A leucine sits on a helix of our target, an HNH endonuclease from Mesorhizobium. It is a hydrophobic side chain in charged company, with glutamates just before it and a lysine one turn on, and our binder, a nanobody, is modelled against this patch. Every structure and binding effect here is computed, and none is measured.

The target sequence is: MPDTGGRRKRGSEWKLSNAHEVRQLVRVQCGLCNVRRWYQPGDLKEIFGDIEAELVGSKMSCERCGKHEFMHVETQNPTARERQGIRVRRLAEIRVIRRVLWRDED

The starting nanobody is: QVQLVESGGGLVQAEGSLRLSCLVSGDIFRSAVLGWYRQAPGKQREFVARIFHDGRTRYADSVRGRFTISKDNSKKTLYLQMGSLQPEDTAVYYCRLVGREDYWGQGTQVTVSS

Computed backbone of the complex, before any changes:
């Protein structure tokens, strides 16, 4: 058999909803600062919509350097043992701030 | 303000080639993730190709080996070189710029006749 077991690639079409359905986590890491965070795909979907998972990095800035262009994203389904060493950052709240904009009537 | 304008579409015979262009207005071209998507009649818009700011590329399986995405930062232009075209490649092709906000072009029609 061809070497396809367990190494099926995650295509660039792999969306947050796909990752959620198979119980993956999303790892986001700054390539410059090595700051790494783990997220639930469902939480990211609530924030950014059902985008392709690898595009999540374009929506985030590194908390250390502030840049967004070096954010690397991977989807993974860690084993139970591996999950013991993983602290998942969860969405607590989305706050909506009202801003008033005025225009003059014609 | 960011605007994306596609060009280069048209009618081509099977096994032919086309090159699509997407001119981007705005300073964010160099740092953004850029891509091509397509939508055939009655189907959902689908991913075709993506290029990151550092030059890494991604392709849908259906176009790998036949299409090449590239960009020219000085001209703020994204390209899609399409080769070995087949009737199933017929679609409206859209360029996309992905940053904090997403921007889409109006699309350019590609029609591949048998």
């Amino acid at each position: 058999m061809p070497d396809t077991g367990g190494r099926r690639k995650r295509g660039s079409e792999w969306k947050l909803s796909n990752a959620h359905e198979v119980r993956q986590l999303v790892r986001v890491q700054c390539g410059l600062c090595n700051v790494r965070r783990w997220y639930q795909p469902g939480d990211l979907k609530e924030i950014f919509g059902d985008i392709e998972a690898e595009l999540v990095g374009s929506k985030m800035s590194c908390e250390r350097c502030g840049k967004h262009e070096f954010m690397h994203v991977e989807t993974q389904n860690p084993t139970a043992r591996e999950r013991q060493g993983i602290r998942v950052r969860r969405l607590a709240e989305i706050r909506v701030i009202r801003r008033v904009l005025w225009r003059d009537e014609d | 303000q960011v605007q994306l304008v596609e060009s280069g579409g048209g009618l081509v015979q099977a096994e032919g080639s086309l090159r699509l262009s997407c001119l981007v207005s705005g300073d964010i071209f160099r740092s953004a993730v850029l891509g091509w998507y397509r939508q055939a009649p009655g189907k959902q818009r689908e991913f075709v190709a993506r290029i990151f700011h550092d030059g890494r590329t991604r392709y849908a399986d259906s176009v790998r080996g036949r299409f090449t995405i590239s960009k020219d930062n000085s001209k703020k232009t994204l390209y899609l070189q399409m080769g070995s075209l087949q009737p199933e490649d017929t679609a409206v092709y859209y360029c996309r710029l992905v940053g904090r906000e997403d921007y889409w072009g109006q699309g350019t029609q590609v029609t591949v006749s048998s």

Numbering is sequential along each chain and follows no antibody scheme. Our leucine is target Leu55, covered by binder Val33, Arg50 and Val98. Binder Arg50, Arg58 and Arg96 form salt bridges to the acidic pair, target Glu52 and Glu54, while the CDR3 loop meets target Lys59.

We begin with H53I in CDR2, where the histidine packs against target Glu69 and Phe70 and hydrogen-bonds to the Glu69 backbone. Predicted affinity increases, and this design becomes the running best. Isoleucine rests on target His68 and Glu69, while binder Asp54 gains contact with target Phe70, and binder Asp54 and Arg56 both reach target His72. The loop seems to settle in a way that outweighs the lost hydrogen bond.

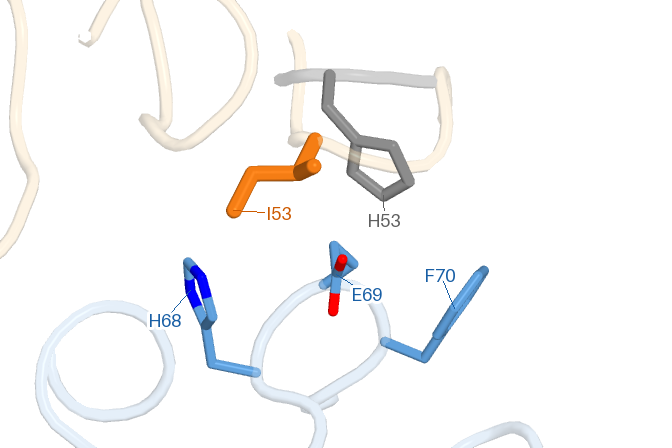
H53I, with the old side chain gray, the new one orange, and target His68, Glu69 and Phe70 blue. Throughout, dashed lines are the polar contacts of just the one model drawn; some don't hold up in repeat predictions, and the text doesn't count them.

Next we pair I53F with R96F, replacing that isoleucine and the CDR3 arginine that bridges to target Glu52. The result is a poorer predicted binder. Phe53 moves to target Phe70, Phe96 finds no steady partner, and binder Tyr37 loses its hydrogen bond to target Glu52. Weaker pairing with that glutamate is a plausible cause, though either substitution could contribute.

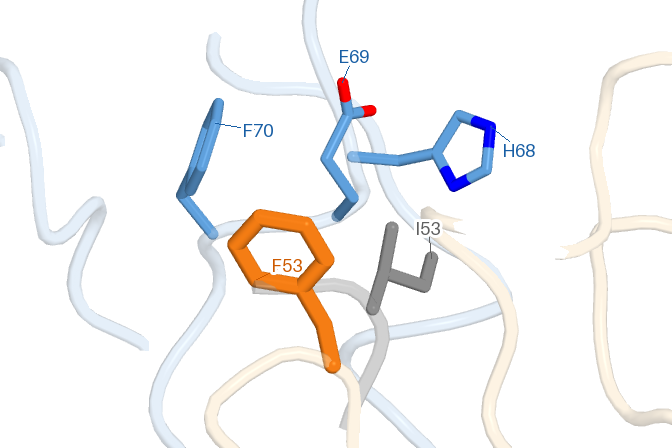
I53F beside target His68, Glu69 and Phe70.

Now take I53F with D102T, changing the contact with target His68 and Glu69 along with the CDR3 salt bridge to target Lys59. Predicted affinity decreases sharply. The nanobody has no reliable placement, so we have no new contacts to read. A bulky ring and a missing charge may both play a part.

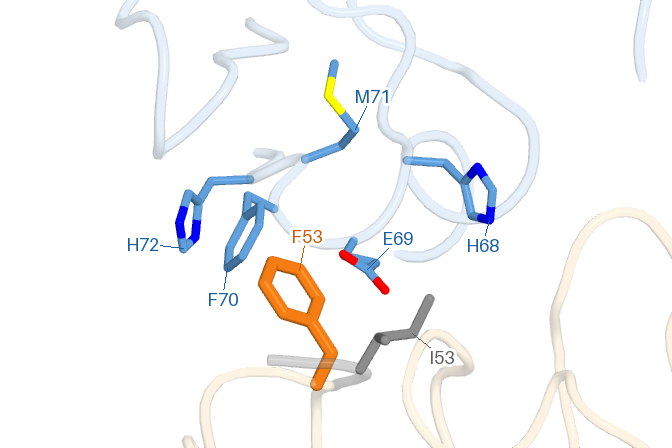
I53F with the target stretch from His68 to His72.

V98L lengthens a CDR3 side chain that lies against target Leu55. This design is a poorer predicted binder than the running best. The new leucine keeps that contact, but binder Asp102 loses its bridge to target Lys59, suggesting that the extra bulk nudges the loop.

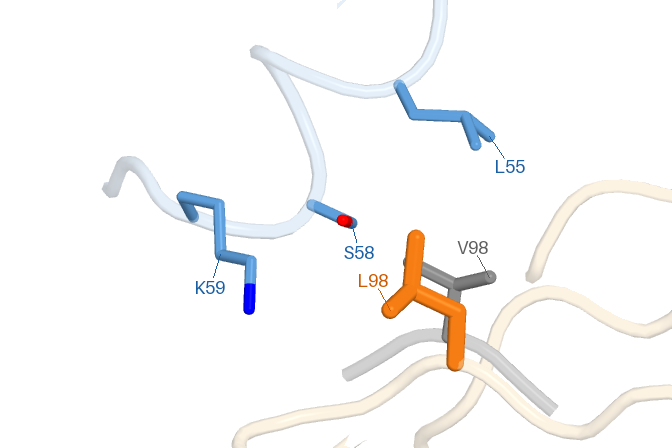
V98L near target Leu55, Ser58 and Lys59.

What about F52V, which shrinks the CDR2 side chain resting on target Glu54? We see a large decrease in predicted affinity. Valine still touches the glutamate, yet the hydrogen bonds from binder Tyr37 to target Glu52 and from binder Asp54 to target His72 disappear. The ring probably helps hold the surrounding interface in position.

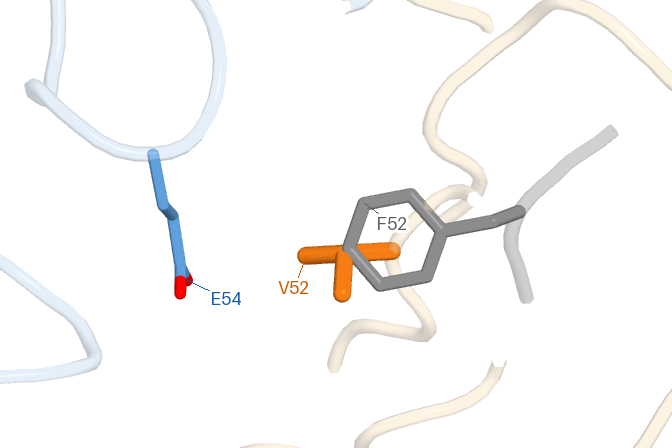
F52V next to target Glu54.

Y59L replaces a CDR2 tyrosine that has no lasting contact with the target. Predicted affinity is about the same, and the running best stands. Leucine makes no steady contact either, which likely explains the indifference.

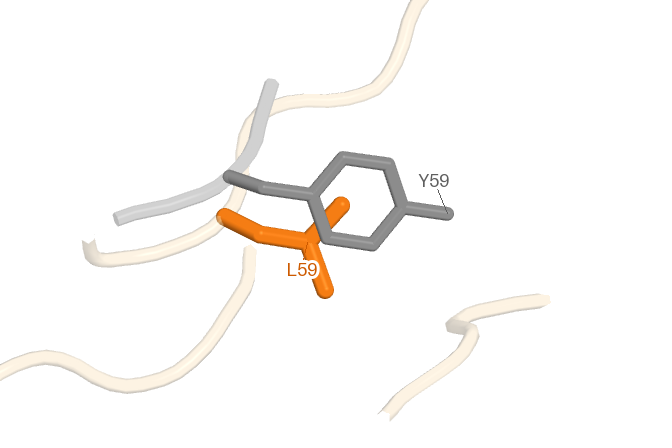
Y59L, with no target residue near enough to draw.

We move to CDR1 for A32G and V33T. The alanine has no steady target partner, while the valine touches target Leu55 and Ser58 in the running best. Together they give a better predicted binder, and both substitutions are carried forward. Threonine, shaped much like valine, keeps the packing on Leu55 and adds a hydrogen bond to Ser58. That is an attractive explanation, but we cannot separate it from the glycine's effect on the loop.

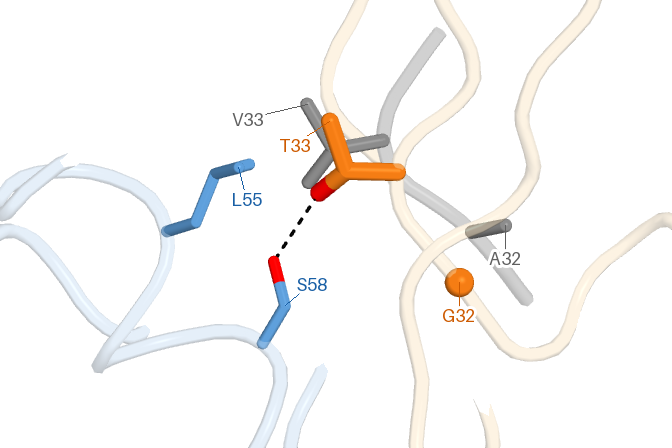
V33T and A32G, with target Leu55 and Ser58.

R56Q and G99K come together. Binder Arg56 leans on target His72, and the Gly99 backbone hydrogen-bonds to target Lys59. Here predicted affinity decreases. Glutamine only grazes the histidine, while Lys99 preserves the backbone bond. The cost may lie in lost packing, or in placing a positive charge near the target's lysine.

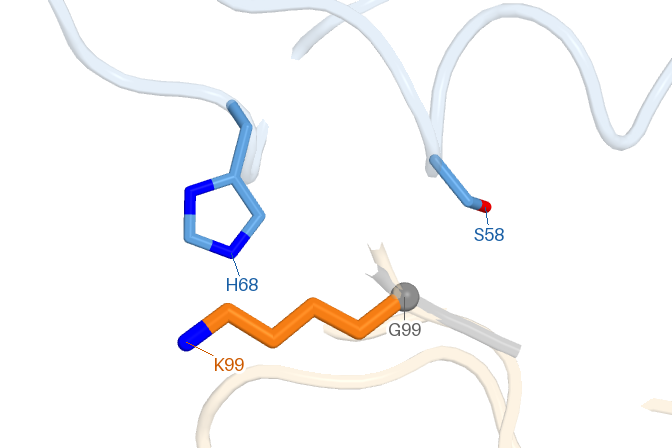
G99K, with target Ser58 and His68.

Consider S31G with D102E. The serine just brushes target His68, and the aspartate pairs with target Lys59. Predicted affinity holds roughly level, so neither is kept. Glycine remains peripheral, and glutamate retains the salt bridge while packing against the lysine. Apparently either acid can serve here.

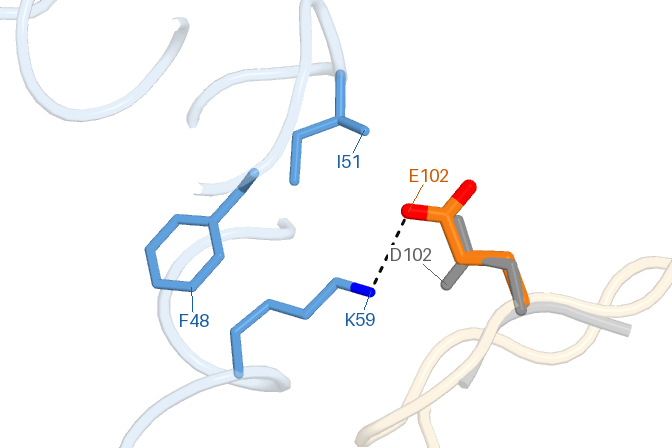
D102E among target Phe48, Ile51 and Lys59.

R30L removes a CDR1 charge that has no steady partner on the target. As a predicted binder, this design is comparable to the running best, which stays. The leucine also sits outside the interface, so it presumably has little to influence.

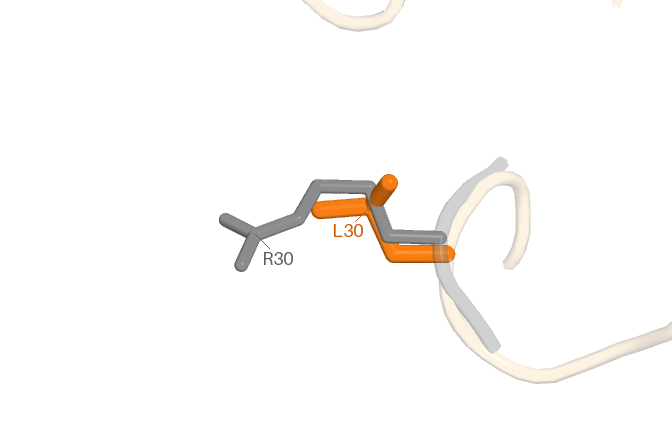
R30L, with no target residue within drawing range.

In CDR3, R100V replaces an arginine that now only skims target Ser58 and Lys59. There is little change in predicted affinity, and arginine is retained. Valine hydrogen-bonds to Lys59 through its backbone, an interaction that should need no particular side chain.

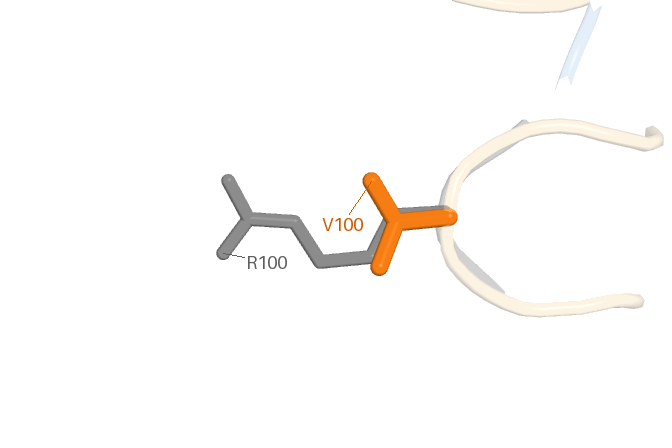
R100V, shown without target residues because none is close enough.

Now we try R50E with R56N. Binder Arg50 bridges to target Glu52 and Glu54, hydrogen-bonds to the target Ser12 backbone and lies against Leu55, while binder Arg56 contacts target His72. This is a far poorer predicted binder. No dependable pose emerges, but an acid facing the glutamates would be expected to repel them, and the asparagine may add to the damage.

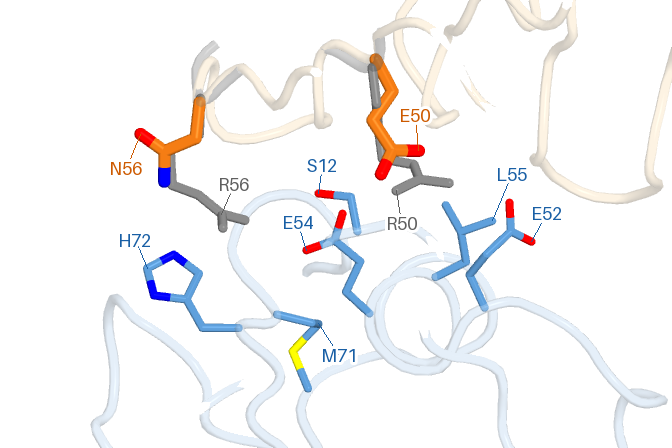
R50E and R56N laid onto the earlier pose, with target Ser12, Glu52, Glu54, Leu55 and His72.

T33S with R50N puts a neutral residue in place of that same arginine and trims the threonine that meets target Leu55 and Ser58. Predicted affinity decreases steeply, and the complex cannot be modelled with confidence. Asparagine lacks arginine's reach and charge, and serine lacks threonine's methyl group, so both losses could matter.

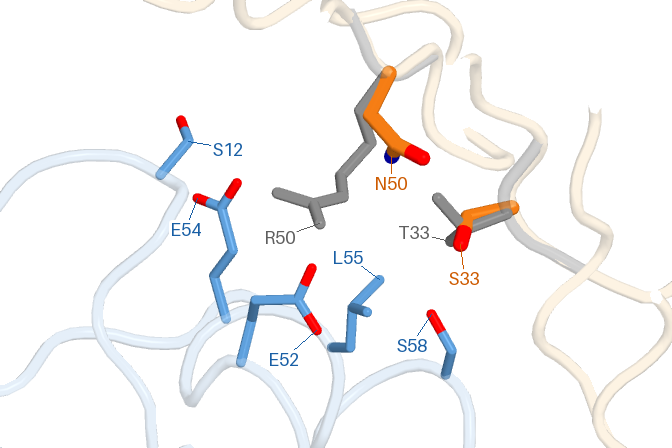
R50N and T33S laid onto the earlier pose, with target Glu52, Glu54, Leu55 and Ser58.

R50N with F52R changes two residues that lie against target Glu54, effectively moving the arginine along CDR2. The design is a much poorer predicted binder, with no trustworthy placement. A nearby positive charge evidently does not make up for losing both the original arginine and the ring.

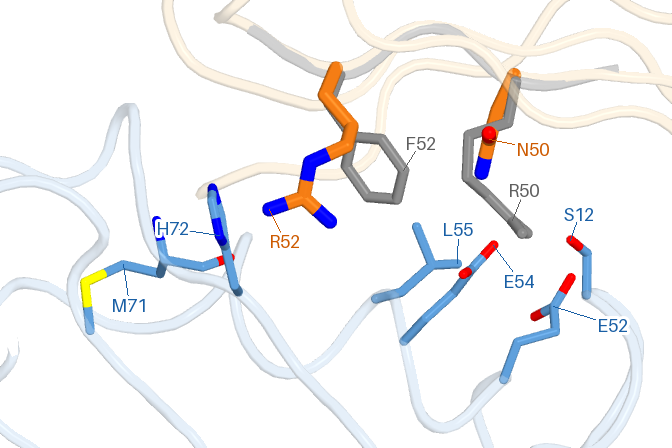
R50N and F52R laid onto the earlier pose, with target Glu52, Glu54, Leu55 and His72.

At those same positions over target Glu54, R50L and F52N offer a hydrophobic side chain and a small polar one. Again predicted affinity decreases greatly, and the pose is uncertain. Leucine cannot form the salt bridges, which may be the reason, although replacing Phe52 was already costly on its own.

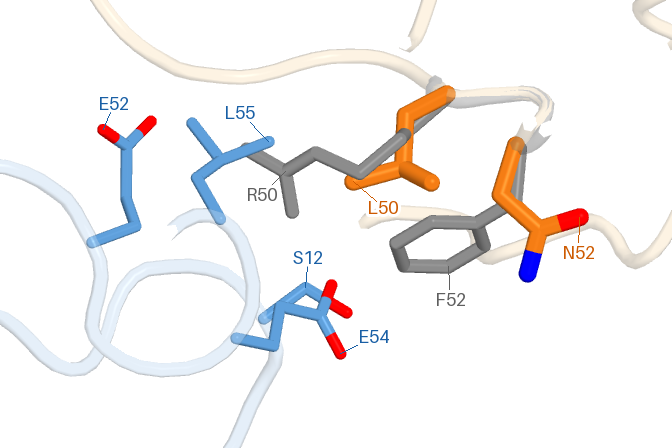
R50L and F52N laid onto the earlier pose, with target Ser12, Glu52, Glu54 and Leu55.

I28L and I53L each shift a side chain's branch point. Binder Ile28 has no steady target contact, and Ile53 touches target Glu69 in the running best. Predicted affinity increases, and we keep both. Leu53 reaches target His68 as well as Glu69, while Leu28 stays off the interface. A closer fit to that target loop seems likely, though neither substitution is tested alone.

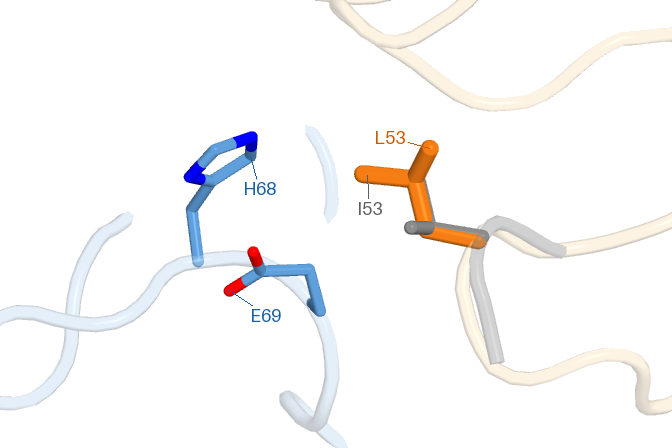
I53L against target His68 and Glu69.

That design is the best overall. It carries I28L, A32G, V33T and H53L relative to the start, and is a far better predicted binder, with a confidently modelled interface.

Its sequence is: QVQLVESGGGLVQAEGSLRLSCLVSGDLFRSGTLGWYRQAPGKQREFVARIFLDGRTRYADSVRGRFTISKDNSKKTLYLQMGSLQPEDTAVYYCRLVGREDYWGQGTQVTVSS

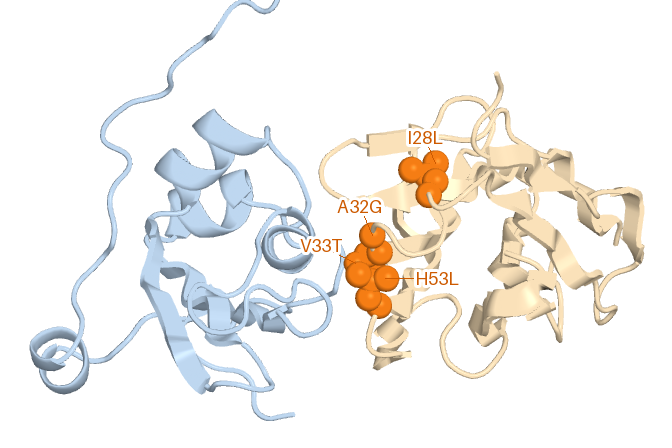
The final complex, with the target pale blue, the binder pale orange and side chains that differ from the start as orange spheres.

So what does this target want? The predictions favor positive charge facing its Glu52 and Glu54, supplied by binder Arg50, Arg58 and Arg96, with a hydrogen bond from binder Tyr37 and an aromatic ring at binder position 52. Over target Leu55 they favor compact, branched side chains, binder Val98 and Thr33, the latter also bonding to target Ser58. Target Lys59 is matched by an acid at binder position 102 and by the CDR3 backbone. Along target His68 to His72, they favor an aliphatic residue at binder position 53, supported by binder Asp54 and Arg56.

Binder positions 30, 59 and 100 appear tolerant. The predictions argue against shrinking binder Phe52, enlarging Val98 and, on the evidence of paired substitutions only, placing phenylalanine at position 53 or giving up the charges at positions 50, 96 and 102.